# Nanobody design against a reactive intermediate/imine deaminase

The target is a reactive intermediate/imine deaminase from Vibrionaceae.

Target sequence: MKVDVVFADSAPKAVGCYCHMAVIGNTGYISGQLPLDPISMKIEGETAKEQAIQSLNNLQAILNENGLSKESVAKTVIYLKYISDFSEVNEIYSSFFGSHTPARSCFSVQALPMNALVEIEAIVAI

Starting nanobody, numbered sequentially along the chain: QWQLVESGGGLVQAGGSLRLSCTASGFTVSDYIMGWYRQTAGNEREWVAFIFPSGSTDYADSVKGRFTISRDNAKNTVYLQMNSLKPEDTAVYYCAAVDWDSPNGWHWGQGTPVTVSS

Predicted complex (target, then binder):
């Protein structure tokens, strides 16, 4: 079974040894989305809620460029710098998905790249 | 196609109140996260408040208890009631909307200046 790699023009550029999505069979694995502005390549927003908006916007860009919707998302993982930000991030997350309820893990980590407060990855059905 | 027009800014004495309005066209405000940001010269925009489609609200610590965000769905308008104003609240205030289908994710108004004199 072959793994295809996919890049998205509207999401922050994948600089380095990764792609925006890896596809095997009917499953896509979307790289964790840091809250980067896709033009400036800098973290957007001072708060976790602002950063969650940007991370999810970057996820949406990858979905759109691949003809997918948020309803194609089967699982998410939310990485937080501070677990105390969960409720605020969850309100943004719930606004994004609406009535769709992917499987989810959420937990805090010691650090995220570029001192981000939030990173969000997704697994999608193709 | 989406437009946000702020109004209600002006000069006010410390301790006073102002109400800002943001009238939207091209979309329904109750379907999206709406918010207010503010910016002083030489600084990045600072988040002030959000109102969510559910009607729940959230505020920056610096304004909590003094500012109230609300909306009137019949007028497609979002408000920021600013009470007990301080000189440090002086800024240009921007209405914002989160649009998940937009490449930038954000729509902004042109801003309304607020000056709080001591």
């Amino acid at each position: 079974m072959k793994v295809d790699v996919v890049f998205a023009d509207s999401a922050p550029k994948a600089v380095g040894c990764y792609c925006h999505m890896a596809v095997i069979g009917n499953t896509g694995y979307i790289s964790g989305q840091l809250p980067l502005d896709p033009i400036s390549m800098k973290i957007e927003g001072e708060t976790a809620k602002e950063q969650a908006i940007q991370s999810l916007n970057n996820l949406q860009a990858i979905l759109n460029e691949n003809g997918l919707s948020k309803e194609s998302v089967a699982k998410t993982v939310i990485y937080l710098k501070y677990i105390s930000d969960f409720s605020e991030v969850n309100e943004i997350y719930s606004s994004f998905f609406g009535s769709h309820t992917p499987a989810r893990s959420c937990f805090s980590v010691q650090a995220l790249p570029m001192n981000a407060l939030v990173e969000i990855e997704a697994i999608v059905a193709i | 196609q989406w437009q946000l027009v702020e109004s209600g800014g002006g000069l006010v004495q410390a301790g006073g109140s102002l109400r800002l309005s943001c009238t939207a066209s091209g979309f329904t405000v109750s379907d999206y996260i709406m918010g207010w940001y503010r910016q002083t010269a030489g600084n990045e925009r600072e988040w002030v408040a959000f109102i969510f489609p559910s009607g729940s609200t959230d505020y920056a610590d610096s304004v909590k208890g003094r500012f109230t965000i609300s909306r009137d769905n019949a007028k497609n308008t979002v408000y920021l009631q600013m009470n007990s104003l301080k000189p440090e609240d002086t800024a240009v205030y921007y209405c914002a909307a989160v649009d998940w289908d937009s490449p930038n994710g954000w729509h902004w108004g042109q801003g309304t200046p607020v000056t709080v004199s001591s």

Every structure and effect on binding described here is computed by a predictive model, not measured.

## CDR2 and the CDR3 edge

The first candidate combines F50L, S56M and S102D. The binder's Phe50 rests against target Lys49 and Ile53, its Ser56 hydrogen-bonds to target Glu91, and its Ser102 has no stable partner. The candidate ranks lower than the start, which remains the current lead. No reliable binding pose emerges, perhaps because both an aromatic ring and a hydroxyl are gone.

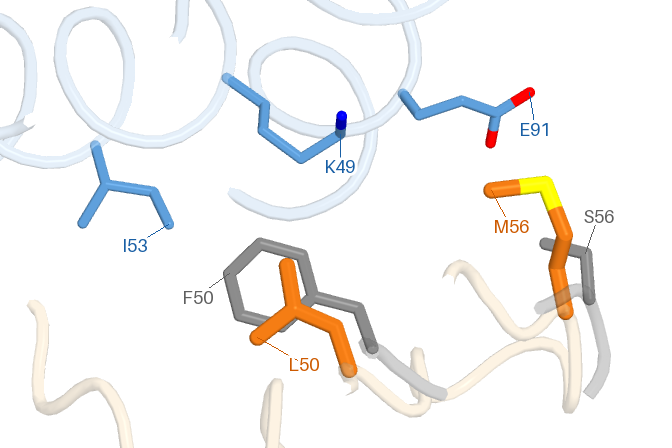
F50L and S56M, with old side chains in gray, new ones in orange, and target Lys49, Ile53 and Glu91 in blue. These views use one predicted model apiece and draw its polar contacts as dashes; the text goes by what most predictions agree on, which may be fewer bonds.

Next come P53N and D58S. Binder Pro53 grazes target Ser95, while Asp58 forms a salt bridge with target Lys49 near the like-charged Glu88. The predicted effect is strongly negative. The model cannot place this binder with confidence; in this background, the salt bridge may be hard to spare.

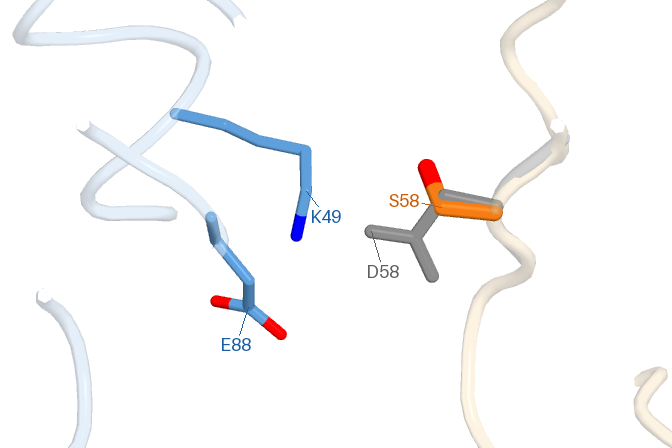
D58S, overlaid on the earlier pose, beside target Lys49 and Glu88.

P53N is then paired with G105L. The original proline and glycine only brush target Ser95 and Asn57, respectively. This candidate comes out ahead in the prediction and becomes the current lead. Asn53 hydrogen-bonds to target Ser95, and Leu105 lies against target Ile53 and Asn57. Binder Trp100 trades its packing on Asn57 for a hydrogen bond to target Ser95 and a backbone one to Gln60. Both the polar bonds and the added nonpolar cover plausibly help.

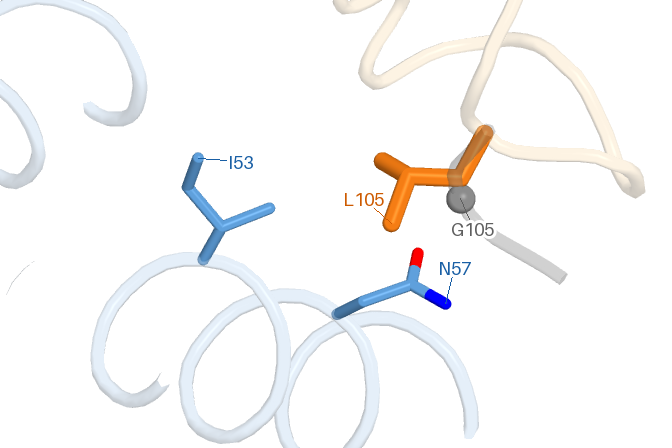
G105L beside target Ile53 and Asn57.

F52M, D58K and L105V alter the ring lying on target Glu91 and Ile92, the salt bridge to Lys49, and the leucine over Ile53 and Asn57. Together they are predicted to be very damaging. The pose becomes uncertain. Repulsion between the new lysine and target Lys49 may add to poorer packing.

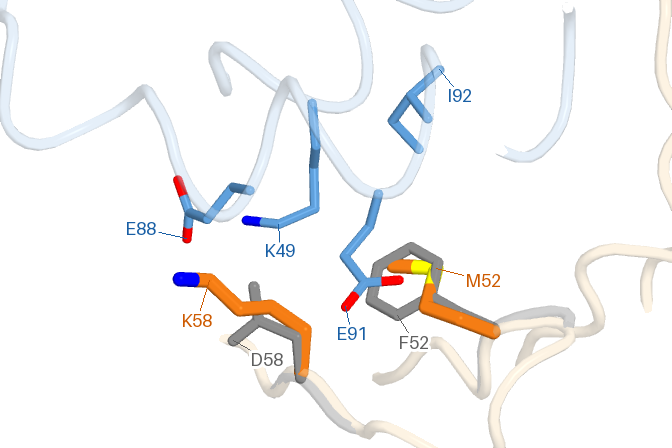
D58K and F52M, overlaid on the earlier pose, with target Lys49, Glu88, Glu91 and Ile92.

S54R and L105F replace a serine that skims target Glu91 and the leucine covering Ile53 and Asn57. The pair ranks far lower, with no dependable pose. Although arginine could complement a glutamate, the two larger side chains may not fit.

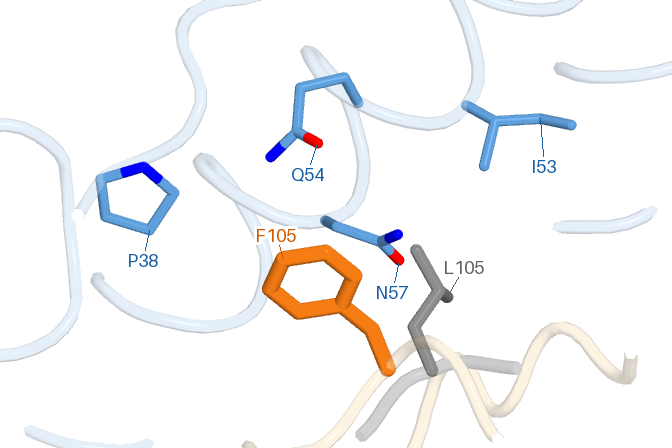
L105F among target Pro38, Ile53, Gln54 and Asn57.

S56N and L105D change the same leucine and Ser56, which in the current lead hardly reaches target Glu91. They are expected to reduce affinity. Asn56 packs against Glu91 and hydrogen-bonds to it, but Asp105 finds no lasting contact. Binder Pro103 picks up target Asn57 and Gln60, while Trp100 loses its backbone bond to Gln60. The gains apparently cannot offset replacing the nonpolar cover on target Ile53 with a charge.

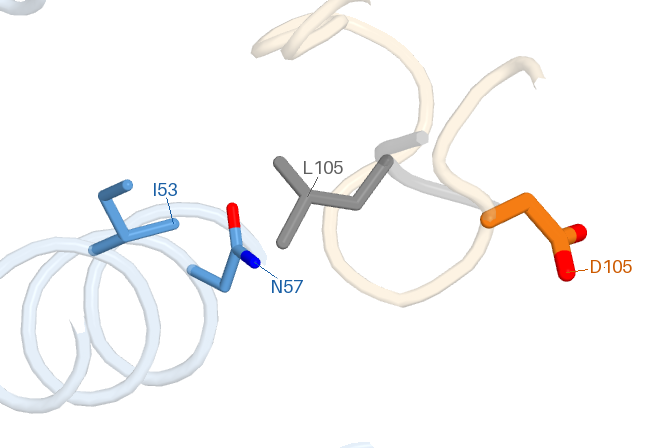
L105D beside target Ile53 and Asn57.

## The patch around target Ile53

The next candidate carries D58N, W100F and L105G. Asp58 pairs with target Lys49, and Leu105 covers Ile53 and Asn57. Trp100 sits against target Ile53, Leu56, Ile92 and Phe96, with bonds to Ser95 and Gln60. The candidate comes out far behind in the prediction. Without a trustworthy pose, one can only infer that giving up a charge and bulk at two sites is too much at once.

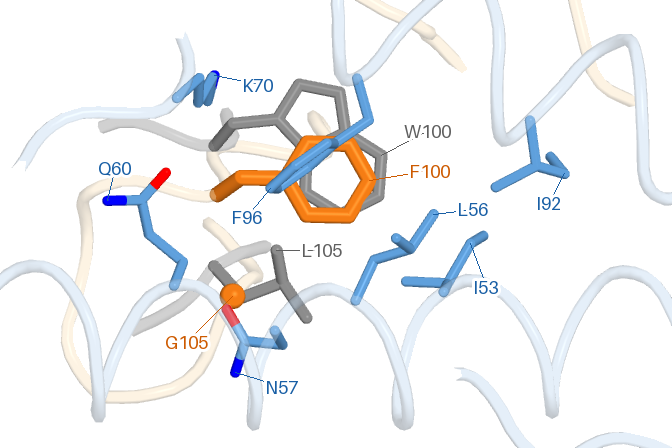
W100F and L105G with target residues including Ile53, Leu56, Asn57 and Phe96.

I33L, D101S and L105I follow. Ile33 contacts target Ile92 and Ser95, Asp101 grazes target Gln60, and Leu105 spans target Ile53 and Asn57. The predicted effect is negative. Leu33 only skims Ile53 and Ile92, Ser101 has no stable partner, and Ile105 keeps just Asn57. The binder also loses the Asn53 bond to Ser95, Val98 packing on Ile53 and Trp100 packing on Ile92. Leucine and isoleucine are isomers, so branching seems to matter as well as size.

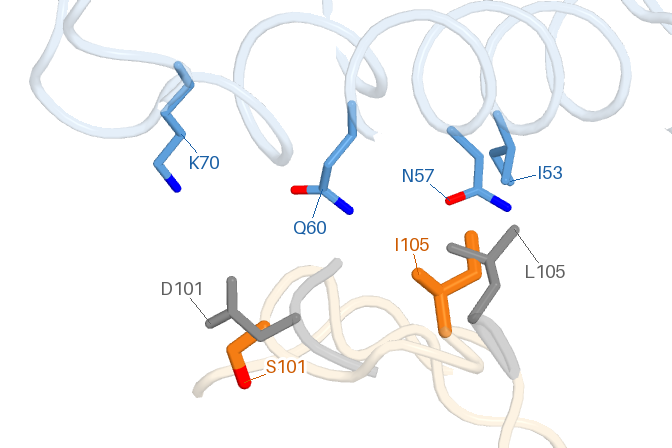
L105I and D101S with target Ile53, Asn57, Gln60 and Lys70.

D101Q and W106R exchange the aspartate near target Gln60 and a tryptophan resting on target Ile53. A large reduction in affinity is expected. The binder has no convincing placement, possibly because charged arginine is a poor partner for isoleucine.

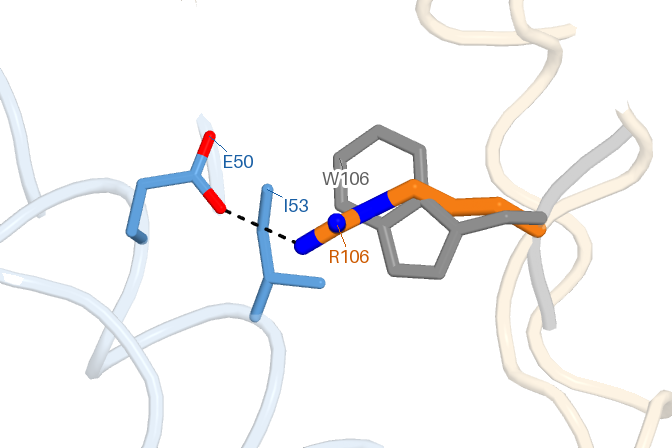
W106R beside target Glu50 and Ile53.

D58Q and W100F replace the salt-bridge partner of target Lys49 and the indole on target Ile53, Leu56, Ile92 and Phe96. This candidate ranks higher and becomes the current lead. Gln58 packs against Lys49 and Glu88. Phe100 contacts Ile53, Leu56, Asn57 and Phe96 without tryptophan's hydrogen bonds, and binder Glu44 approaches the like-charged target Glu46. Relieving repulsion from Glu88 may outweigh these costs, though neither substitution is tested alone.

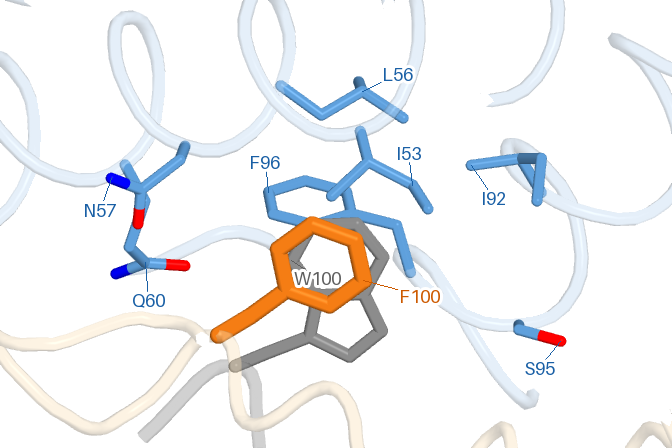
W100F with target residues including Ile53, Leu56, Ser95 and Phe96.

Q58H and F100G revisit both sites: the glutamine against target Lys49 and Glu88, and the ring on the nonpolar patch. The prediction puts this pair far behind, and no secure pose is found. Glycine has no side chain, so it probably leaves the patch uncovered.

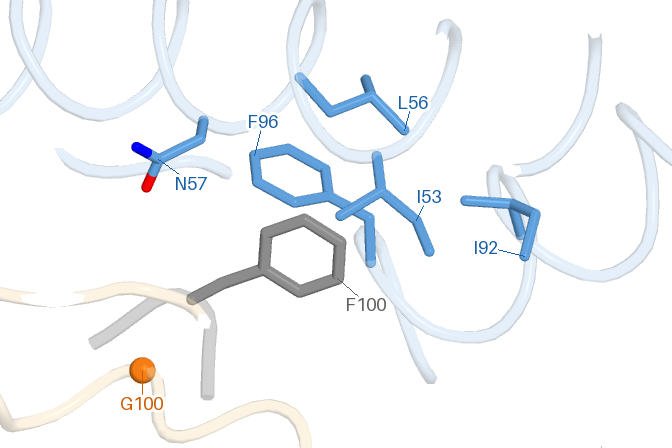
F100G, overlaid on the earlier pose, with target Ile53, Leu56, Asn57, Ile92 and Phe96.

## The target helix from Glu88 to Phe96 and its neighbours

I33Q and N53Y both concern target Ser95, which Ile33 packs against and Asn53 hydrogen-bonds to. They are predicted to be highly damaging. The pose is unresolved; added polarity at binder position 33 or added bulk at 53 could be responsible.

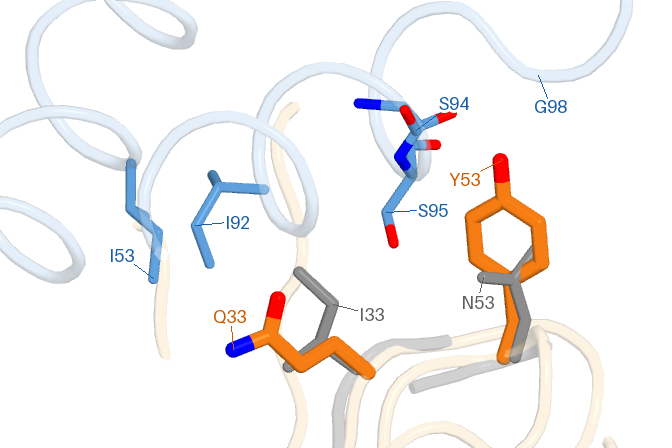
I33Q and N53Y, overlaid on the earlier pose, with target residues including Ile92, Ser94 and Ser95.

Q58S, V98L and F100W come next. Gln58 touches target Lys49 and Glu88, Val98 touches target Ile53, and Phe100 lies on target Ile53, Leu56, Asn57 and Phe96. The combination is expected to enhance affinity and becomes the current lead. Ser58 hydrogen-bonds to both Lys49 and Glu88, and Leu98 stays on Ile53. Trp100 adds packing on Ile92 and Ser95 and recovers its bonds to Ser95 and Gln60.

Elsewhere, binder Trp47 gains target Thr47 and Glu50, binder Ser54 bonds to Glu91, and binder Glu44 no longer sits near Glu46, while binder Tyr37 loses Glu50. A hydroxyl can both donate and accept hydrogen bonds, which may suit a site between opposite charges. Yet Ser58 ranks far lower with P53N alone, so its value likely depends on support from Leu98, Leu105 or both.

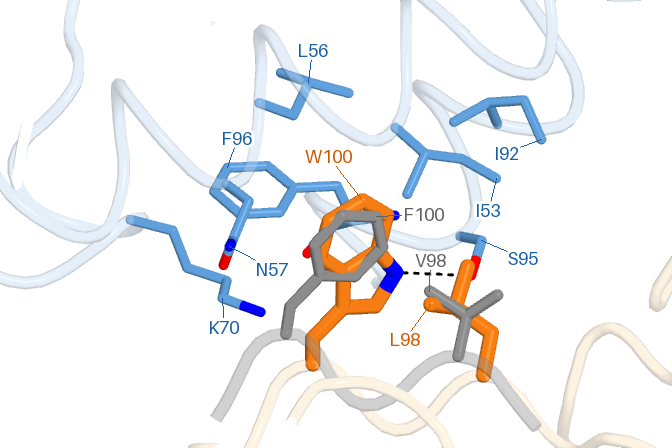
F100W and V98L with target residues including Ile53, Ile92, Ser95 and Phe96.

F52R and L105Q put polar side chains where phenylalanine meets target Glu91 and Ile92 and leucine meets target Ile53 and Asn57. The candidate ranks much lower and cannot be placed reliably. Lost nonpolar packing probably outweighs any attraction between arginine and the nearby glutamates.

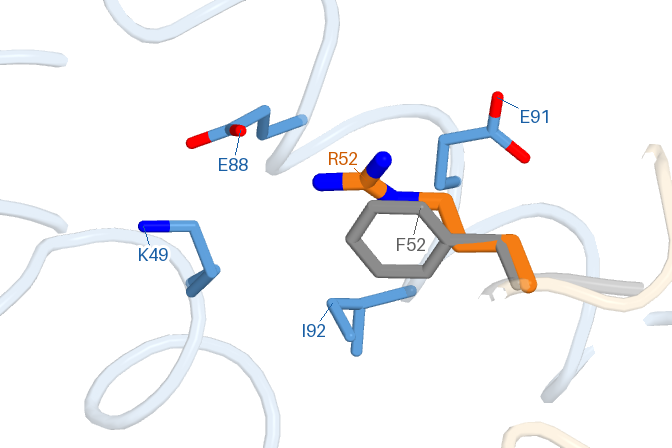
F52R, overlaid on the earlier pose, with target Lys49, Glu88, Glu91 and Ile92.

S54N and W106Y replace the serine bonded to target Glu91 and the tryptophan against target Ile53. The predicted effect is sharply negative. Asn54 keeps the bond, but binder Ser56 loses its own to Glu91, and Tyr106 scarcely reaches Ile53. The smaller ring and the disturbed CDR2 bonding may both contribute.

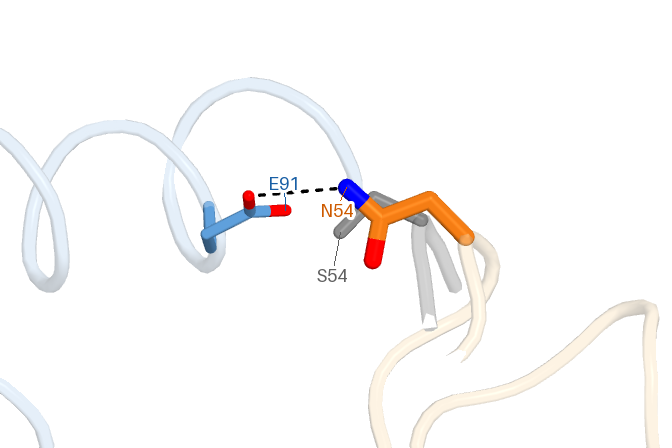
S54N beside target Glu91.

F52L and W100F shrink the residue on target Glu91 and Ile92 and the one stretching from target Ile53 to Phe96. This candidate falls far behind in the prediction. Leu52 retains only Glu91, and Phe100 only Ile53, Leu56 and Phe96. Binder Trp47 loses packing on target Lys49, while Ser54 and Ser58 lose their bonds to target Glu91 and Glu88. Since an earlier lead contains Phe100, the trouble may be that both positions now let go of Ile92.

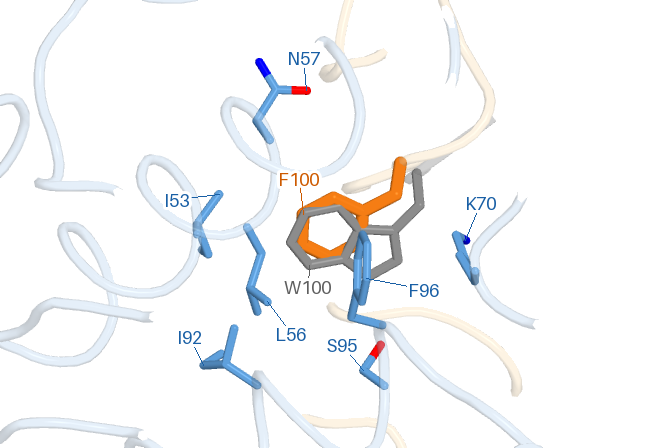
W100F with target residues including Ile53, Leu56, Ile92 and Phe96.

## The whole interface

The best design is the lead produced by Q58S, V98L and F100W. It ranks far higher than the start and differs from it by P53N, D58S, V98L and G105L.

Final sequence: QWQLVESGGGLVQAGGSLRLSCTASGFTVSDYIMGWYRQTAGNEREWVAFIFNSGSTSYADSVKGRFTISRDNAKNTVYLQMNSLKPEDTAVYYCAALDWDSPNLWHWGQGTPVTVSS

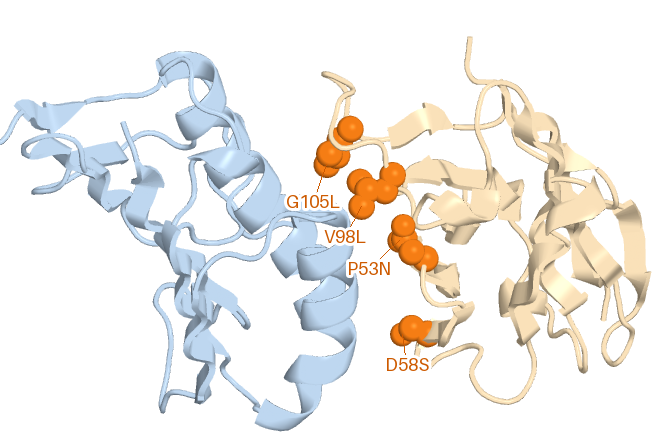
The final complex, with the target in pale blue, the binder in pale orange and side chains that differ from the start as orange spheres.

The predictions favor broad nonpolar cover of target Ile53, Leu56, Ile92 and Phe96. Binder Phe50, Leu98, Trp100, Leu105 and Trp106 surround Ile53, while Ile33, Phe52 and Trp100 cover Ile92. Binder position 100 suits an aromatic ring, with tryptophan reaching furthest, and leucine fares best among the residues tried at 105. Framework Trp47 extends the packing to target Thr47, Lys49 and Glu50.

At the charged rim, the predictions favor small, neutral hydrogen-bonding groups: binder Ser54 and Ser56 toward target Glu91, and Ser58 between target Lys49 and Glu88 once CDR3 is well packed. Binder Asn53 is retained, although its bond to Ser95 is not among the final contacts.

They disfavor shrinking the binder's rings at 50, 52 and 106, removing the ring at 100, placing charged or polar groups on the nonpolar patch, and putting lysine beside target Lys49. Because every candidate combines substitutions, these preferences for single positions remain inferences.